Interviewer: The target is a pentatricopeptide repeat-containing protein from lamiids, possibly a single domain of it: MMTGYAQNVWPQEVLKLVYKMYSDEEGFKVEGNCLTFVVCLEAISYLSDIETGRQVHAKIIRRLMSADTHNVVVGTALIDLYSKSGKMKYAQIALDRMSEKNTIAWTSIITCYLVHGLGFHALELSQQMMETGIQPNELTFIAVLTACSRCGLVEEGLHYFELMKTKYSLMPREDHFTCLMDMLGRAGKVDEAWRLLEEIEDTELG

The starting binder is a nanobody: QVQLVESGGGLVQPGRSLRLSCAASGYISKLAGMAWYRQAPGKQRELVASIFLKNYADYADSVKGRFTISRDNGKNTVYLQMNSLKPEDTAVYYCNVNRRGYWGQGTQVTVSS

The two are predicted to dock like this:
Amino acid sequence: MMTGYAQNVWPQEVLKLVYKMYSDEEGFKVEGNCLTFVVCLEAISYLSDIETGRQVHAKIIRRLMSADTHNVVVGTALIDLYSKSGKMKYAQIALDRMSEKNTIAWTSIITCYLVHGLGFHALELSQQMMETGIQPNELTFIAVLTACSRCGLVEEGLHYFELMKTKYSLMPREDHFTCLMDMLGRAGKVDEAWRLLEEIEDTELG
Amino acid sequence: QVQLVESGGGLVQPGRSLRLSCAASGYISKLAGMAWYRQAPGKQRELVASIFLKNYADYADSVKGRFTISRDNGKNTVYLQMNSLKPEDTAVYYCNVNRRGYWGQGTQVTVSS
Repeated sequence: MMTGYAQNVWPQEVLKLVYKMYSDEEGFKVEGNCLTFVVCLEAISYLSDIETGRQVHAKIIRRLMSADTHNVVVGTALIDLYSKSGKMKYAQIALDRMSEKNTIAWTSIITCYLVHGLGFHALELSQQMMETGIQPNELTFIAVLTACSRCGLVEEGLHYFELMKTKYSLMPREDHFTCLMDMLGRAGKVDEAWRLLEEIEDTELG
Repeated sequence: QVQLVESGGGLVQPGRSLRLSCAASGYISKLAGMAWYRQAPGKQRELVASIFLKNYADYADSVKGRFTISRDNGKNTVYLQMNSLKPEDTAVYYCNVNRRGYWGQGTQVTVSS
């Protein structure tokens, strides 16, 4: 919701709200509920304003109970902020502090490591996510398969693709097949890529 | 259902060049692989070149270095640039999607003095 508004016409208005929250500590009447801070963090992340993000984070701590800073919604917003800002250690700390981690939080940090060229770390996080029993989604597997492709891990990528379909009952989409085809192409496995294409069309045609 | 139309064939002298086009009507996934085959009179159809995604191309040994397959960004069109043509390249050229039953009618290429 906020992300849609921030992308369309309201980033300046959200920023004005953030500055008001930041600069008026004694007169600040916003009860500082999690959703208000989440809206601000998302706008700051969209505008890539990491310093304001850290100060909003500090306000969250001062205005909310410790349990609220471990809230999954606030934690997910912090992970997104720090990930887009390239602050991987802060994103990891935010994830580690969450009392409950959801699919969105895990997928965000996995994608962050991948985007910053840390494919092996992204795969390590994916394994941790699955070991804790958190359900991966289609976006999670896009990140996992892309990481396998960039790291040259063909056997692992094929394993994760099979796992996606069997253990997690997710239907592969065009982006998942693109990742696999790119992986096989990068590895020079042309015949395997063509065989996969034949299987994909048969499945899609029914 | 996909319809394929090959064009660009003709009669040419040895050593010259031709560029074949294959336009697909209907939906073709960006994942789809596309290929050129050729069939000389009395011979079996043989793979000449194939491409999947935008840039993973493969060629028969007999044409490697002389032919180049390429694919339009966002369009359902594949090309075969044929340089240094030899009489042995004389054939009907067909394009194909995913090495399956989607064939065009072909375009004749004749290389002779």

Where do they meet?

Designer: On a mostly helical surface of the target. Every structure and binding effect here is inferred by computation, not observed. Numbering is sequential along each chain, with no antibody scheme, so residues from 174 upward belong to the target and lower ones to the binder.

The target offers a hydrophobic patch, including Phe177, Met181, Val190 and Trp194, bordered by acidic residues. The binder's CDR2 covers much of it with Ser50, Phe52, Leu53, Tyr56 and Asp58. In CDR1, Leu31 meets Phe177 and Lys30 forms a salt bridge with Asp175, while Arg100 in CDR3 forms one with Asp202. This design is the baseline until a mutant improves on it.

Interviewer: What happens with Asp58 to Asn and Asn98 to Gly?

Designer: The pair is expected to hurt badly. Asp58 rests against the target's Val190, and Asn98 only grazes Trp194 and Leu197. The mutant has no reliable modelled placement, and these modest contacts do not explain why.

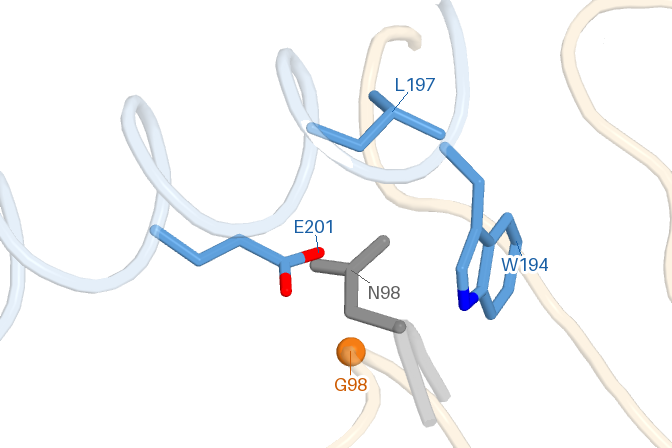
Asn98 to Gly near Trp194, Leu197 and Glu201, with the old side chain gray, the new one orange and target residues blue. Throughout, dashed lines are the polar contacts of just the one model drawn; only those that persist from model to model count as bonds in the text.

Interviewer: And Tyr56 to Arg with Asn98 to Trp?

Designer: These should also hurt greatly. Tyr56 hydrogen-bonds to the target's Asp182 and lies along Gly185 and Arg186. Arginine could be repelled by Arg186, and tryptophan adds considerable bulk, but with no dependable pose both explanations are guesses.

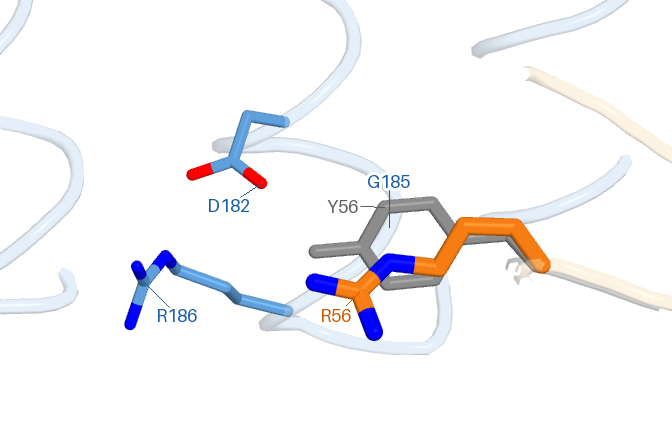
Tyr56 to Arg, overlaid on the baseline pose, beside the target's Asp182, Gly185 and Arg186.

Interviewer: How about Gly33 to Tyr and Tyr56 to Asn?

Designer: Expect them to hurt severely. The binder's position becomes uncertain. Gly33 sits just at the target's Trp194 and Leu197, perhaps leaving no room for a ring, while asparagine lacks the reach and flat face of Tyr56.

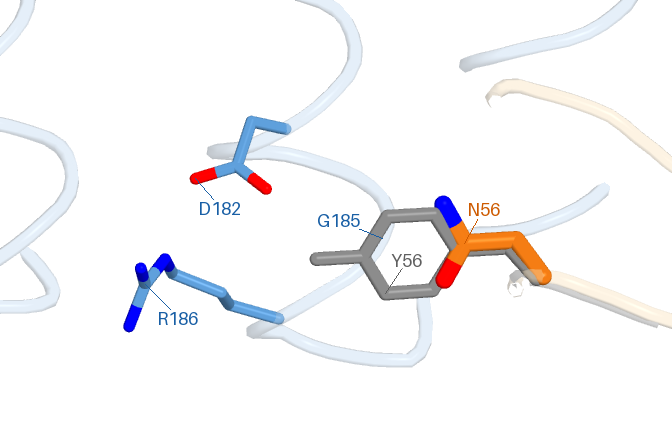
Tyr56 to Asn, overlaid on the baseline pose, with the target's Asp182, Gly185 and Arg186.

Interviewer: Suppose Asp58 to Asn comes with Asn98 to Lys.

Designer: That is expected to hurt a great deal. Lysine might seem suited to an acidic target, yet no trustworthy arrangement emerges. The original light contacts with Val190, Trp194 and Leu197 offer no clear reason.

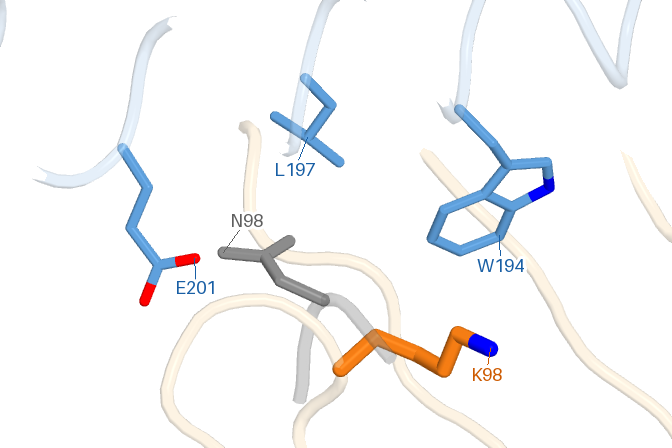
Asn98 to Lys near the target's Trp194, Leu197 and Glu201.

Interviewer: What about Ala32 to Trp and Gly33 to Val?

Designer: The prediction is that they hurt heavily. Ala32 has no consistent target contact, and Gly33 only skims Trp194 and Leu197. Enlarging both may crowd the interface or distort CDR1, though the pose is too uncertain to tell.

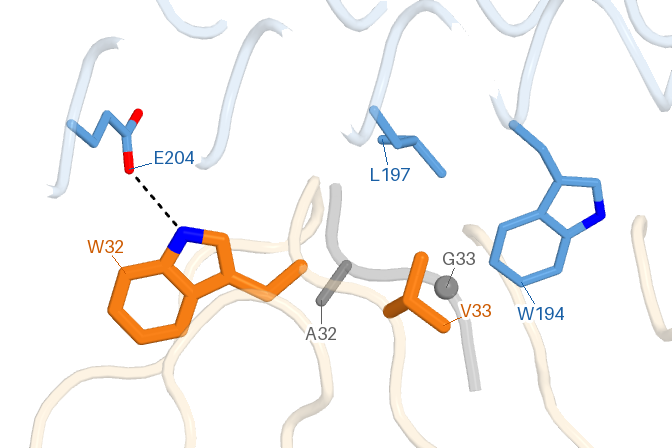
Ala32 to Trp and Gly33 to Val, with the target's Trp194, Leu197 and Glu204.

Interviewer: Leu53 to Ile, together with Arg99 to Trp?

Designer: They are expected to hurt sharply, leaving no settled pose. Leu53 fits against the target's Met181 and Asp182, and Arg99 against Trp194. Isoleucine branches closer to the backbone and tryptophan removes a positive charge, so either could be responsible.

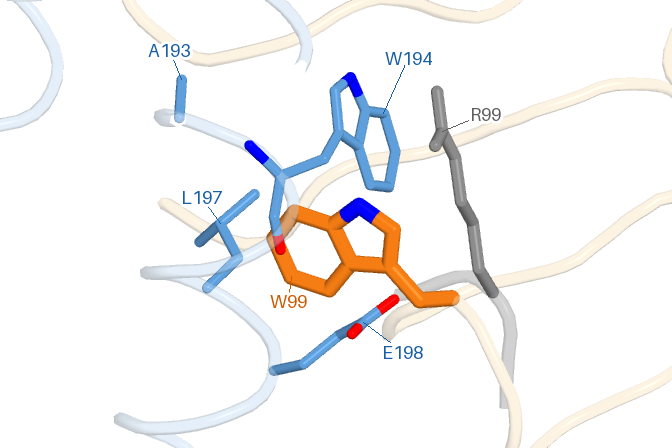
Arg99 to Trp, overlaid on the baseline pose, near the target's Ala193, Trp194, Leu197 and Glu198.

Interviewer: And Tyr56 to Ser with Arg99 to Val?

Designer: Again, these should hurt greatly, and the placement is unreliable. Both side chains become much shorter, probably giving up the hydrogen bond to the target's Asp182 and some cover over Trp194.

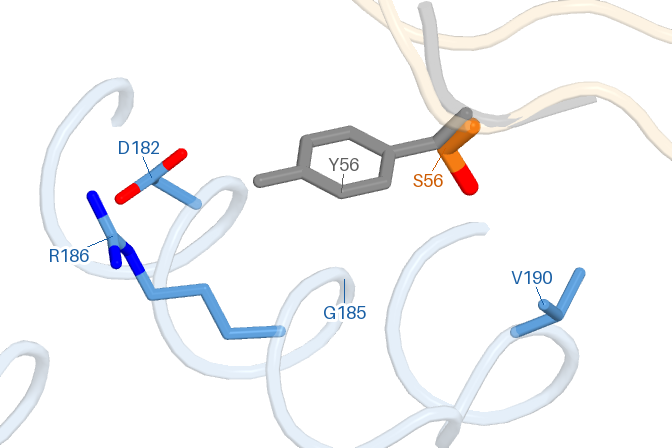
Tyr56 to Ser, overlaid on the baseline pose, with the target's Asp182, Gly185, Arg186 and Val190.

Interviewer: What do Lys30 to Ser and Arg100 to Asn do?

Designer: They are expected to hurt badly. Neutral side chains cannot keep the salt bridges to the target's Asp175 and Asp202. Losing both anchors may be why no convincing pose remains.

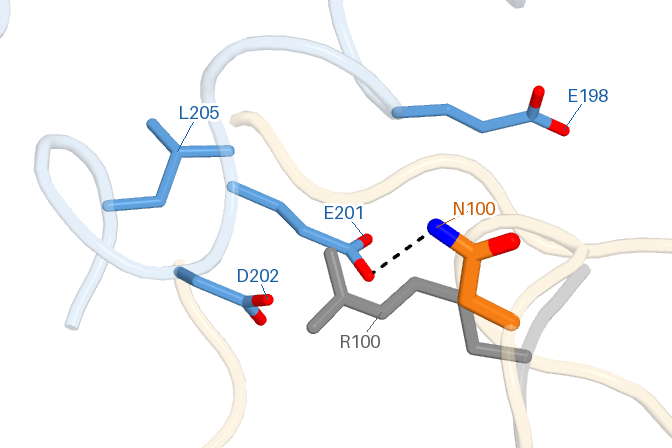
Arg100 to Asn near the target's Glu198, Glu201, Asp202 and Leu205.

Interviewer: How do Leu31 to Ile and Phe52 to Ile fare?

Designer: They are expected to help, and this mutant becomes the baseline. Ile31 keeps the target's Glu174, Phe177 and Thr178 and adds Leu205. Ile52 retains Met181, Ala193 and Trp194, trading Gly185 and Val190 for Leu197. Branched aliphatic side chains may fit this hydrophobic surface better, though neither earns separate credit. Meanwhile, Asp58 leaves Val190 and lies near the like-charged Asp191.

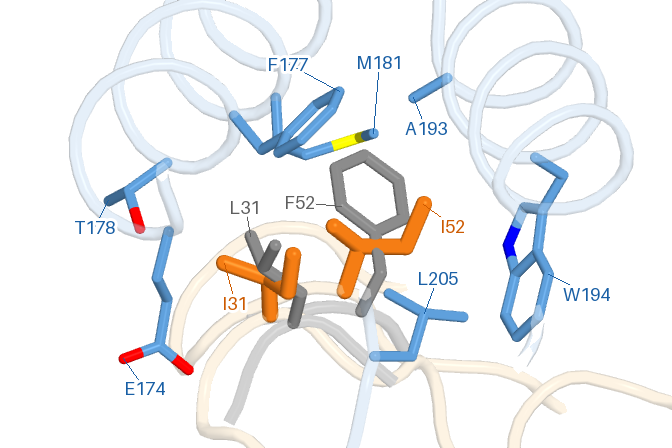
Leu31 to Ile and Phe52 to Ile among the target's Phe177, Met181, Ala193, Trp194 and Leu205.

Interviewer: On that baseline, what of Asp58 to Asn and Asn98 to Gly?

Designer: Together they are expected to hurt. Asn58 looks favorable locally, touching the target's Val190 and replacing the repulsion from Asp191 with a hydrogen bond. But Gly98 loses the faint contacts with Trp194, Leu197 and Leu205, and Arg99 leaves Trp194 as Ala35 reaches it. A loosened CDR3 may outweigh the gain.

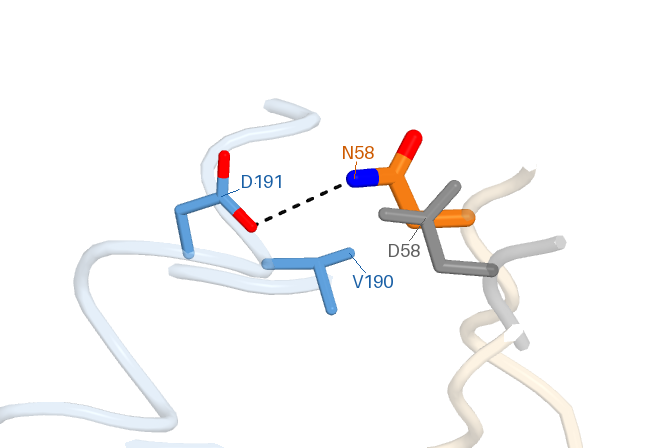
Asp58 to Asn beside the target's Val190 and Asp191.

Interviewer: Now take Ala32 to Leu, Asp58 to Asn and Asn98 to Gly.

Designer: This combination is expected to help, and all three carry forward. Only Leu32 distinguishes it from the previous mutant, so it earns the credit here. Where alanine made no steady contact, leucine reaches the target's Phe177, Met181 and Leu197, plausibly filling a hydrophobic gap. Asn58 again bonds to Asp191. The binder shifts, and framework Tyr37 gains hydrogen bonds to Trp194 and Glu198, while Ile31 releases Phe177 and Thr178.

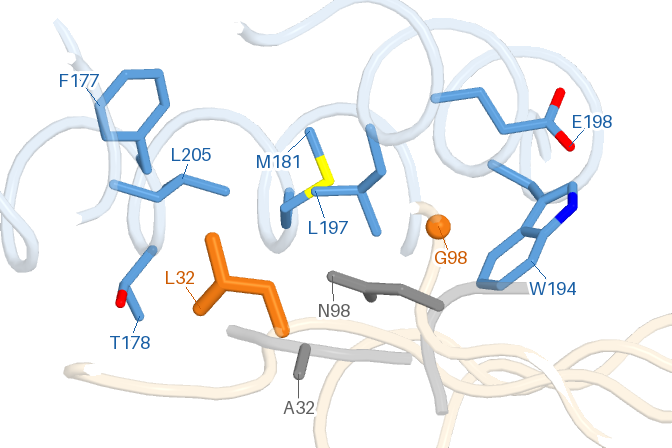
Ala32 to Leu and Asn98 to Gly, with the target's Phe177, Met181, Trp194, Leu197 and Glu198.

Interviewer: What follows from Tyr56 to Arg and Arg100 to Asn?

Designer: They should hurt greatly. Arg56 bonds to the backbone of the target's Gly185 but loses Asp182 and Arg186, and Ile52 slips from Met181 and Trp194 toward Val190. Asn100 gains contacts with Ile200, Glu201 and Asp202, where arginine now only brushed Glu198. Those apparently cannot offset the disruption in CDR2.

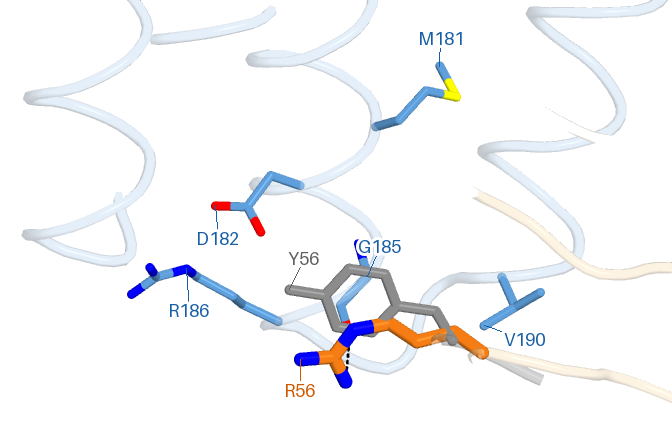
Tyr56 to Arg near the target's Asp182, Gly185 and Arg186.

Interviewer: And Leu32 to Ser with Gly98 to Arg?

Designer: Expect that to hurt severely. Small, polar Ser32 abandons the target's Phe177, Met181 and Leu197, and Tyr37 loses both hydrogen bonds. Arg98 meets Trp194 and forms a salt bridge with Glu198, and Ile31 regains Phe177 and Thr178, but these seem poor compensation.

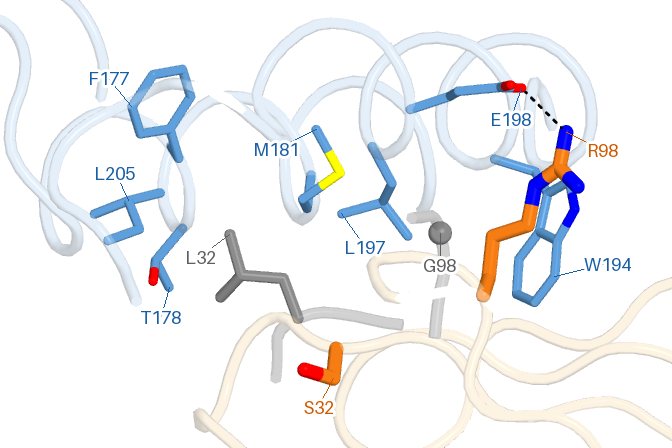
Leu32 to Ser and Gly98 to Arg, with the target's Phe177, Met181, Trp194, Leu197 and Glu198.

Interviewer: How about Lys30 to Glu and Gly33 to Arg?

Designer: They are expected to hurt badly, with no credible placement. Lys30 lies against the target's Glu174, so glutamate would bring like charges together. Arg33 may also crowd Trp194 and Leu197.

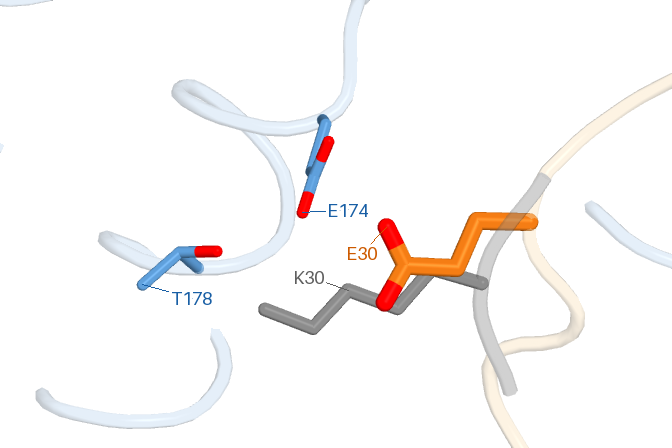
Lys30 to Glu beside the target's Glu174 and Thr178.

Interviewer: Leu32 to Met and Ser50 to Arg?

Designer: They are expected to make little difference, so the baseline stands. Met32 stays hydrophobic, keeping the target's Phe177 and Leu197 and exchanging Met181 for Glu174. Arg50 keeps Trp194 and adds a salt bridge to Asp191, but Tyr37 loses its hydrogen bonds. Gains and losses may cancel.

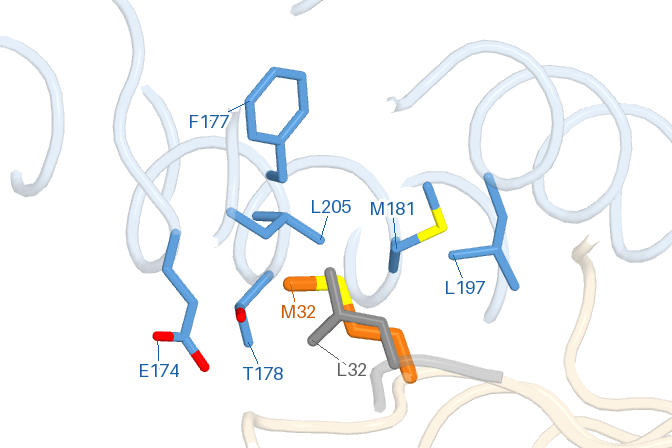
Leu32 to Met near the target's Glu174, Phe177, Met181 and Leu197.

Interviewer: What about Ile52 to Val and Gly98 to Asn?

Designer: The predictions say they help, and both join the baseline. Val52 keeps the target's Met181 and Ala193 and swaps Trp194 for Val190. The restored Asn98 touches the target only lightly but may steady CDR3. CDR1 gains too: Tyr27 bonds to Asp202, and Ser29 and Leu32 reach Leu205, although Tyr37 loses Glu198. The two substitutions' shares cannot be separated.

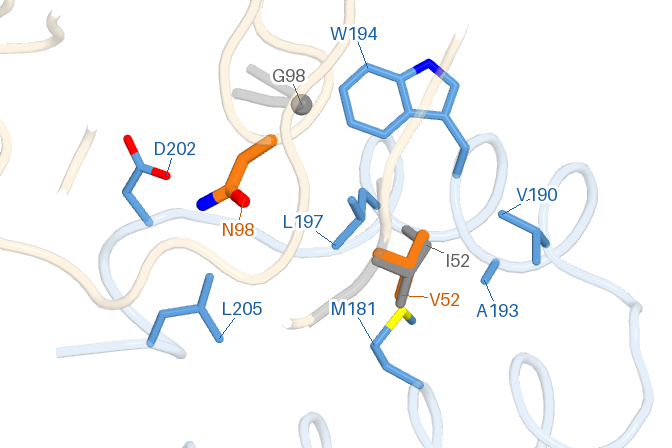
Ile52 to Val and Gly98 to Asn, with the target's Met181, Val190, Ala193, Trp194 and Leu205.

Interviewer: And Ala35 to Phe with Asn96 to Tyr?

Designer: These are expected to hurt heavily, and the pose becomes doubtful. Both original residues already touch the target's Trp194, so two added rings probably overfill the space.

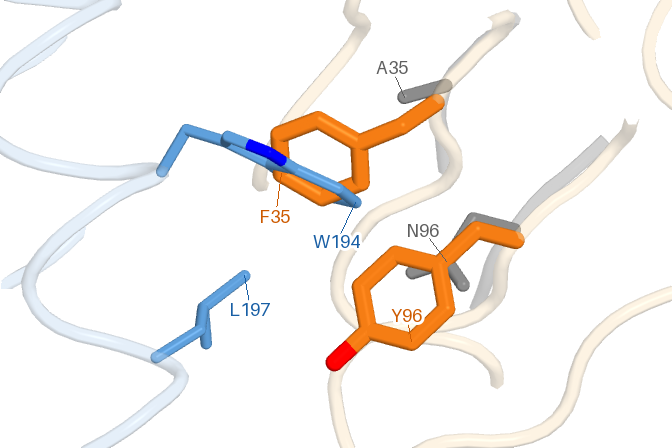
Ala35 to Phe and Asn96 to Tyr, overlaid on the baseline pose, by the target's Trp194 and Leu197.

Interviewer: What of Ser50 to Phe, Ala57 to Leu and Asn96 to Tyr?

Designer: They should hurt greatly. Phe50 keeps the target's Trp194 and adds Val190, but Tyr96 hardly reaches Trp194 and Leu57 loses alanine's slight touch on Val190. The binder shifts, perhaps pushed by the bulk. Lys30 trades Glu174 for Glu204, Leu32 gains Ile200 and Glu201, and Tyr27 and Ser29 lose Asp202 and Leu205, respectively.

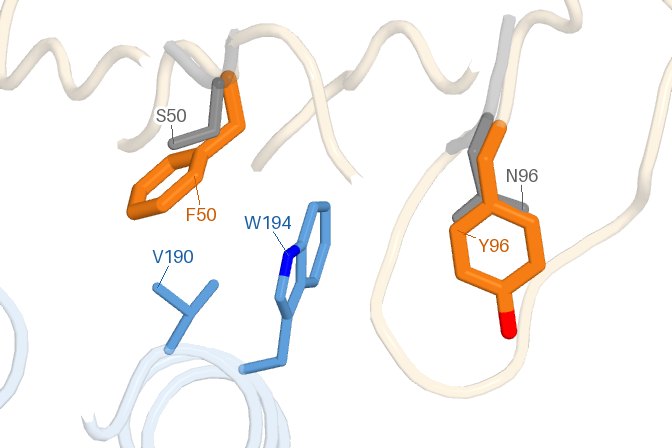
Ser50 to Phe and Asn96 to Tyr near the target's Val190 and Trp194, with the baseline binder overlaid on the new pose.

Interviewer: Which design comes out best overall?

Designer: The one carrying Leu31 to Ile, Ala32 to Leu, Phe52 to Val and Asp58 to Asn, with Asn98 restored. It is predicted to be far better than the start, with a confidently modelled interface: QVQLVESGGGLVQPGRSLRLSCAASGYISKILGMAWYRQAPGKQRELVASIVLKNYANYADSVKGRFTISRDNGKNTVYLQMNSLKPEDTAVYYCNVNRRGYWGQGTQVTVSS

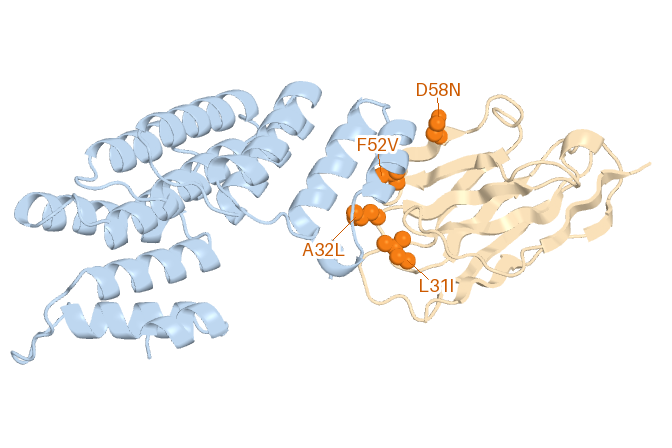
The whole final complex, with the target pale blue, the binder pale orange and side chains that differ from the start as orange spheres.

Interviewer: So what does this target want from a binder?

Designer: The predictions favor aliphatic side chains on its hydrophobic patch. The best-supported is Leu32, against Phe177, Met181, Leu197 and Leu205, joined by compact Val52 and by Leu53. Around the target's Trp194, they favor small residues at binder positions 33, 35 and 96, with Tyr37 supplying a hydrogen bond.

At the acidic rim, they favor Tyr56 bonding to Asp182, Tyr27 bonding to Asp202, and neutral Asn58 near Asp191. Lys30, Arg99 and Arg100 provide positive partners for Glu174, Glu198 and Asp202.

They argue against crowding Trp194, replacing Tyr56, putting a small polar residue at 32 or placing an acid at 30. Those cautions come from combined substitutions, so the blame on any one position remains an inference.